How does a small helical protein cover a patch of greasy side chains while also accommodating the polar and charged groups around it? That is the problem posed by this site on a BLUF domain-containing protein from Flavobacteriaceae, where strands and helices bring leucines, isoleucines and phenylalanines together with histidine, lysine and glutamates.

The target sequence: MLKAICYISTIKSKTSQEDLDNLSYFVSSKNNELDITGILIIQQGHFFQIMEGVQTKVETIFDKIKKDSRHSGLIKLLETKIDYRIFEDYESGNFSVIKDFSNLKKLRIYFNWIKEANILEVDELITLTNTFLNYNQRL

The starting design, a 79-residue minibinder: DPLEEIEELYDEFSDAMDESDDPDDMEFLLLIFTAFITIRLNRFRREHGGDDDPEYEEFVKQAEELFEEFAEKYKRKLR

Predicted starting complex, target first:
Amino acid sequence: MLKAICYISTIKSKTSQEDLDNLSYFVSSKNNELDITGILIIQQGHFFQIMEGVQTKVETIFDKIKKDSRHSGLIKLLETKIDYRIFEDYESGNFSVIKDFSNLKKLRIYFNWIKEANILEVDELITLTNTFLNYNQRL
Amino acid sequence: DPLEEIEELYDEFSDAMDESDDPDDMEFLLLIFTAFITIRLNRFRREHGGDDDPEYEEFVKQAEELFEEFAEKYKRKLR
């Protein structure tokens, strides 16, 4: 059974760029190793992540994320069963860490494509992601 | 249980609001909570027969009360 989890958190204010780069590499490597697809957006002092995969693997990695000292104030916004991976075709199915405008543009194009399927969970995740992106771009 | 889910999230957002002293972070929390409530209202509506369903009407009432409570907390923090 496949599961998706979406969460937000606050990056600790003294987190260096090197710490963020190391975190990005660790998250990408670990998720790919567990066949977890999805995205991590790092913007304006916040993490926003969607991760999807086999239920037990998603739950295991989420428990580790909750313990990571590089962020605080973690809030799980959505946890839902899914029939298909939403990010299977995004960046060839690799878990993506998004830190710049170019990658945000690719994500928006992808969302415009997949929302045509009118799948409830897809619409919910797109709404949450767009809310996060629109707020952070005002700064 | 949909109502229990939004009440649990309200508690988490409320704790985060209490811990924040940055007005921009507090506005972020309000916007994300609003999006969450909107998503849950739409999901409940879709699953329970639309606007005329008494269960949906009661769910809307409860969700709006939580939103108003959170918005009032936001206003107090700004003062």

Every structure and binding outcome here comes from computation, with no experiment behind it. In each round a script mutates the best design so far, called the parent. Mutations always refer to the binder, and target residues are marked as such.

Q: Is E12F with R46Y predicted to weaken or strengthen binding?

A: It weakens predicted binding sharply. In the parent, E12 on helix 1 grazes target L74, I75 and K76, while R46 on helix 2 rests against target L120. With both charges replaced by aromatic rings, the binder cannot be placed reliably, and neither mutation can be blamed alone.

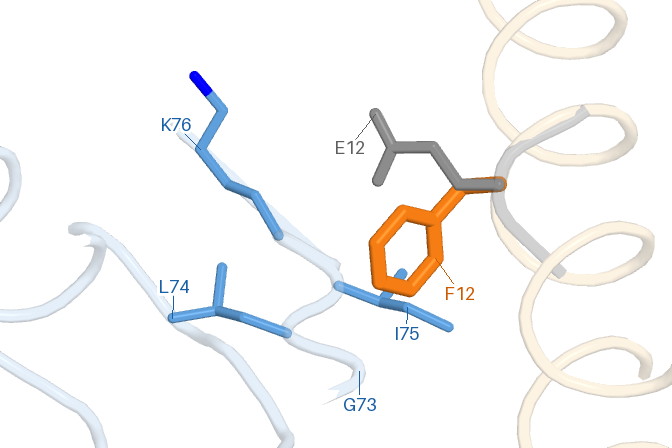
E12F overlaid on the parent's pose near target G73, L74, I75 and K76, with the old side chain gray, the new one orange and target residues blue. Here and below, any dashes link polar atoms that lie close in one sampled model; a bond that most other predictions lack is treated as absent in the text.

Q: Can E12D be regarded as beneficial for engaging the target?

A: No, it is predicted to be inconsequential, so the parent stays. The shorter aspartate keeps the negative charge and settles against target I75, which the glutamate only brushes.

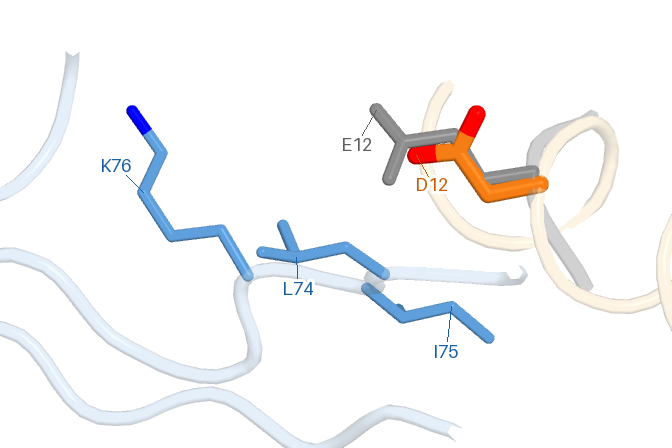
E12D beside target L74, I75 and K76.

Q: Does E12K make this a better binder?

A: No, a far worse one by prediction, with no dependable bound arrangement. Since aspartate is tolerated here, a reasonable inference is that the charge reversal hurts, perhaps through repulsion from target K76.

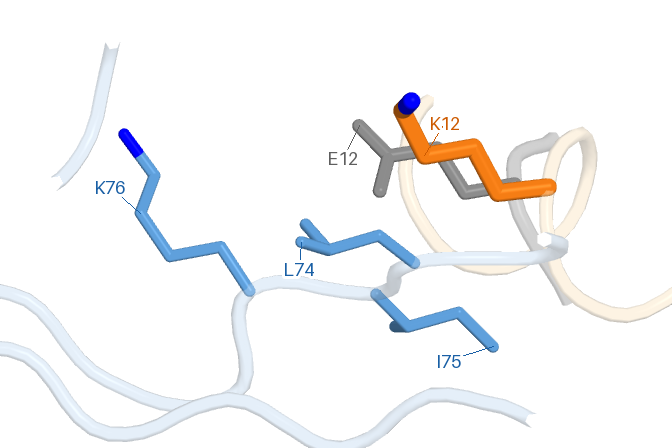
E12K beside target L74, I75 and K76.

Q: How does the variant with A16E and D25T compare with the parent in predicted affinity?

A: It outperforms the parent, and both mutations carry forward. On helix 1, A16 scarcely reaches target I75, whereas the longer E16 lies against target G73 and I75. On helix 2, T25 gives up the aspartate's hydrogen bond to target H46 and only skims target H46 and Y135. The added packing may outweigh that loss, but the mutations are not tested separately.

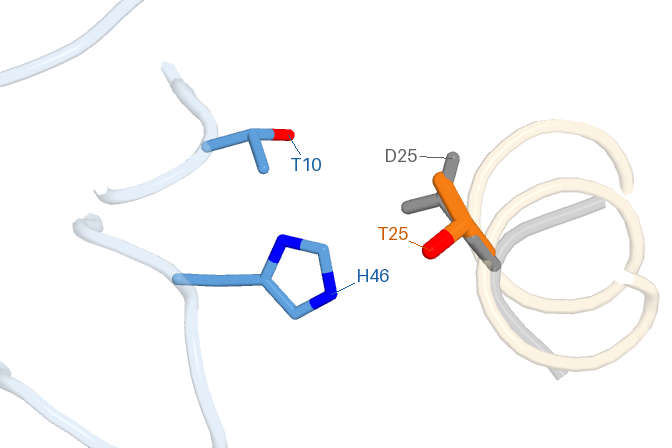
D25T near target T10 and H46.

Q: Does I39Y give the target a stronger partner?

A: No, the prediction is a much weaker one. I39, on helix 2, fits against target E124, T127 and L128. Tyrosine adds hydrogen bonds to the backbone of target L120 and E124 and touches target D123, but leaves target L128. Binder R46 also loses its packing with target L120 and its salt bridge to target D123. The ring seems too bulky here, despite its new bonds.

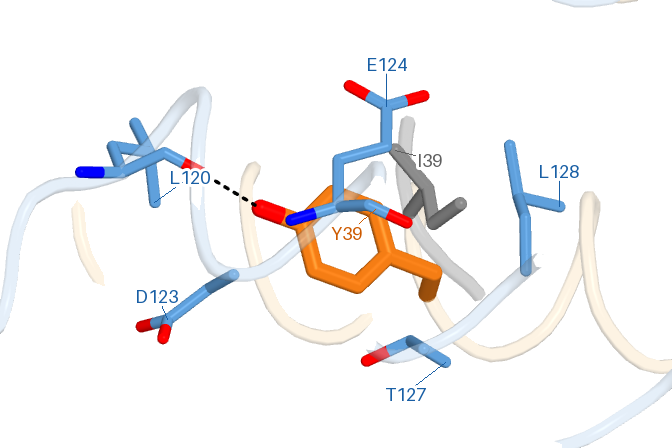
I39Y among target L120, D123, E124, T127 and L128.

Q: Plainly, does F28E help or harm binding?

A: It harms predicted binding severely. F28, on helix 2, nestles among target I8, H46, F132 and Y135, while the glutamate variant finds no convincing placement. Burying a charge among these largely nonpolar neighbours is probably too costly.

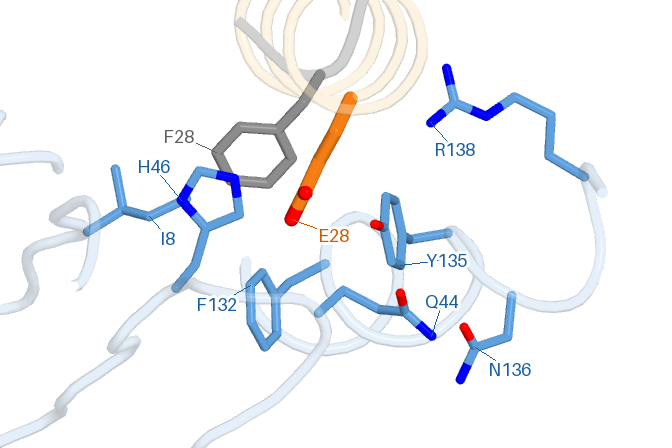
F28E with target I8, H46, F132, Y135 and nearby residues.

Q: Does F28L weaken or strengthen binding?

A: It strengthens modelled binding and joins the parent. Leucine keeps the contacts with target H46, F132 and Y135, though not target I8 in this model. Elsewhere, binder T25 gains a hydrogen bond to target H46, and binder R46 loses its salt bridge to target D123. A smaller side chain that is still hydrophobic may let the helix seat more comfortably.

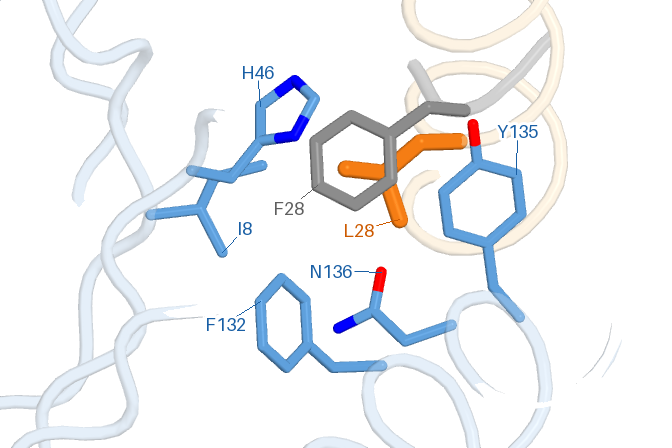
F28L among target I8, H46, F132, Y135 and N136.

Q: Can E12L with R40H be considered beneficial?

A: No, the pair is predicted to be very detrimental. L12 only grazes target I75, and H40 on helix 2 loses the arginine's faint contact with target L77 and L78. Binder L9 also comes away from target I75, and binder I39 from target T127. That suggests a wider shift, which either mutation could cause.

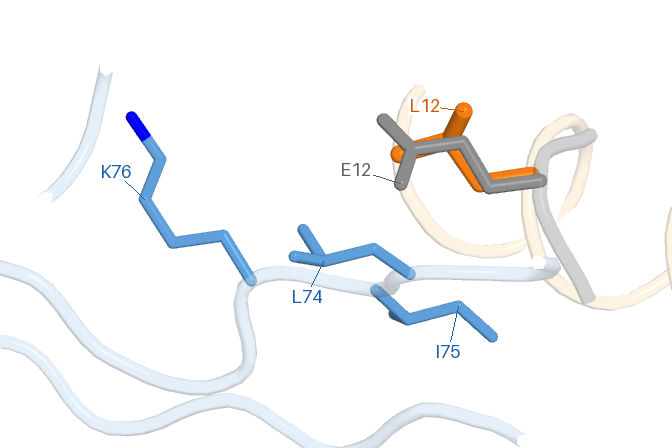
E12L beside target L74, I75 and K76.

Q: Do L31S and I32M make a better binder?

A: Yes, by prediction they do, and both are kept. On helix 2, S31 gives up the leucine's packing with target Y135 and just brushes target T131; binder E27 also leaves target Y135. M32 retains target T131 and F132 while trading target L77 for F48 and L128. Flexible methionine may reach further into the hydrophobic patch, although its share of the gain is not isolated.

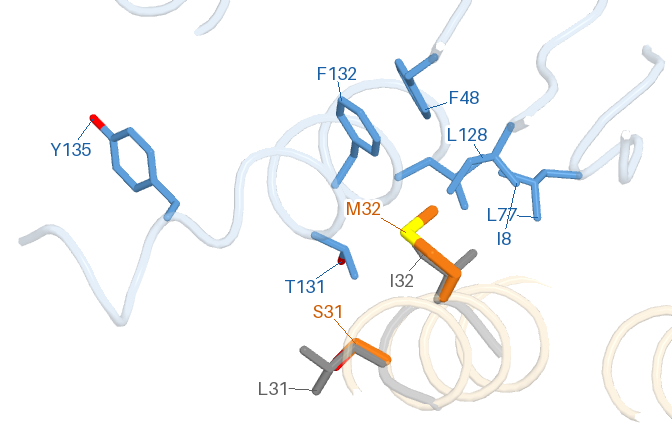
I32M and L31S with target I8, F48, L77, L128, T131, F132 and Y135.

Q: How does L28R with R40Y measure up to the parent in expected affinity?

A: It falls far short. In this parent, L28 touches target I8, H46 and F132. Arginine hydrogen-bonds to target H46 and keeps target F132, but loses target I8. Y40 hardly meets target L77, and binder R43 slips off target L120. As with F28E, a charge at position 28 looks unwelcome, though R40Y may contribute.

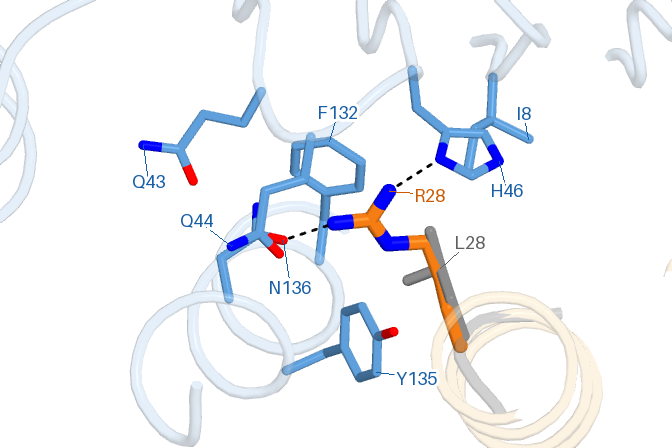
L28R with target I8, H46, F132, Y135 and nearby residues.

Q: Do L28F and M32I offer the target a stronger partner?

A: No, a weaker one in the model. Restoring these starting residues adds target Y135 at position 28, while position 32 exchanges target F48 and L128 for I8 and L77. The result agrees with the earlier gains, without showing which reversal matters more.

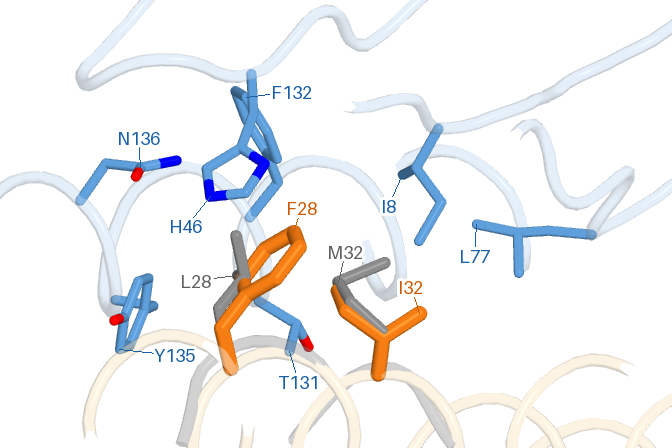
M32I and L28F with target I8, H46, L77, T131, F132, Y135 and N136.

Q: Put simply, does R79Q help or harm?

A: It helps predicted binding and is carried forward. Neither side chain at the binder's last position makes lasting contact with the target, so local contacts do not explain the gain. Elsewhere, binder D24 gains hydrogen bonds to target H46 and Y135, binder E27 regains target Y135, and binder L28 loses target I8.

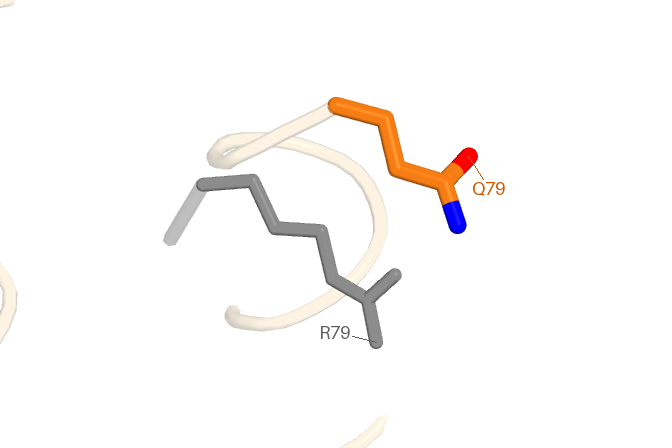
R79Q, with the old binder overlaid on the new pose and no target residue close enough to draw.

Q: Does I39V weaken or strengthen binding?

A: Neither; predicted binding holds steady, and the parent keeps isoleucine. Valine, also branched and nonpolar but one carbon smaller, meets the same target residues, E124, T127 and L128, while binder F13 picks up target I8. This spot appears to tolerate trimming better than added bulk.

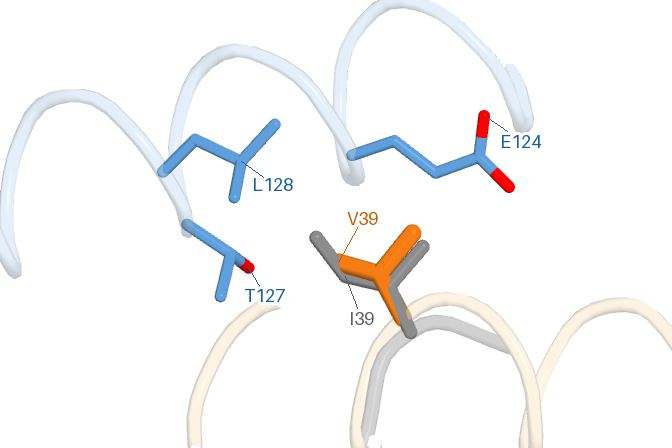
I39V against target E124, T127 and L128.

Q: Can A35V with F36R be counted as beneficial?

A: No, it is strongly detrimental in the prediction. On helix 2, V35 adds target L128 to the alanine's contact with target T131. R36 packs against target L77 and hydrogen-bonds to its backbone, where phenylalanine only skims target L77 and L128. Despite further gains elsewhere, binder L9 loses target I75, and binder D24 its bonds to target H46 and Y135. Extra bulk or charge may unsettle the fit.

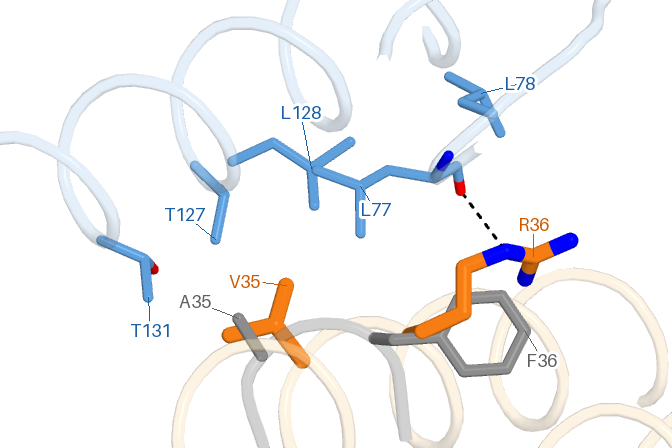
A35V and F36R near target L77, L78, T127, L128 and T131.

Q: Do E12I and T25D make the design a better binder?

A: No, it is predicted to be a worse one. I12 sits more firmly on target I75, D25 turns the threonine's packing with target H46 into a hydrogen bond, and binder R40 bonds to the backbone of target L77. However, binder D24 loses its hold on target H46 and Y135. The adjacent aspartates may compete for the histidine, or losing the acid at position 12 may be the cost.

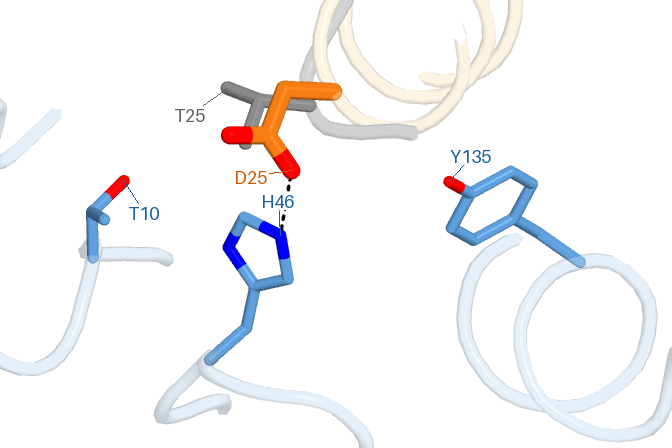
T25D near target T10, H46 and Y135.

Q: How does F67Y compare with the parent in computed affinity?

A: It matches the parent closely and is not kept. Position 67, on helix 3, has no sustained contact with the target, with or without the added hydroxyl.

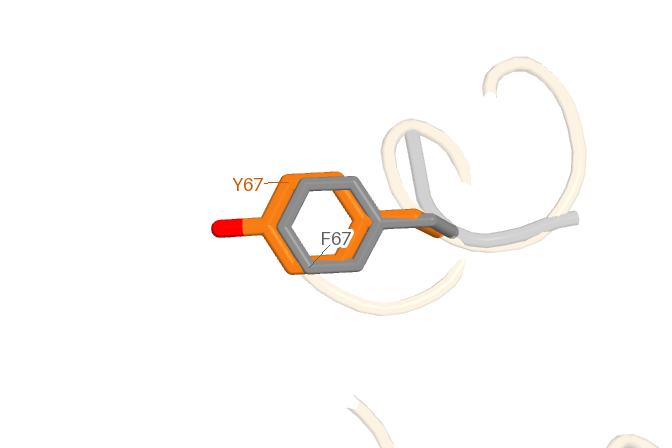
F67Y, with no target residue close enough to draw.

The best design overall carries A16E, D25T, F28L, L31S, I32M and R79Q. It is predicted to bind far better than the start, with a confidently modelled interface.

Its sequence: DPLEEIEELYDEFSDEMDESDDPDTMELLLSMFTAFITIRLNRFRREHGGDDDPEYEEFVKQAEELFEEFAEKYKRKLQ

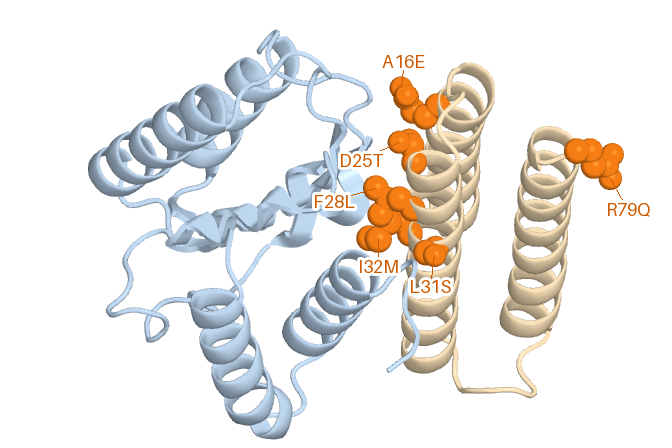
The final complex, with the target pale blue, the binder pale orange and side chains that differ from the start as orange spheres.

For this target, the predictions favor a hydrophobic stripe of moderate size along binder helix 2. That means leucine at 28 against target H46, F132 and Y135, methionine at 32 against target I8, L128, T131 and F132, alanine at 35 against target T131, and isoleucine or valine at 39. Helix 1 covers target I75 with nonpolar L9 and F13 and the long side chain of E16.

Polar contacts flank the stripe. At one end, binder D24 hydrogen-bonds to target Q44, H46 and Y135, with neutral T25 beside it. At the other, binder R43 forms a salt bridge with target E124 and joins binder R46 against target L120.

The predictions also favor keeping an acid at binder position 12, and avoiding charge at 28 or a bulky ring at 39. Changes at 35, 36, 40 and 46 deserve caution, though each is tested only as part of a pair. An extra hydrogen bond is no guarantee of better predicted binding when it displaces existing contacts.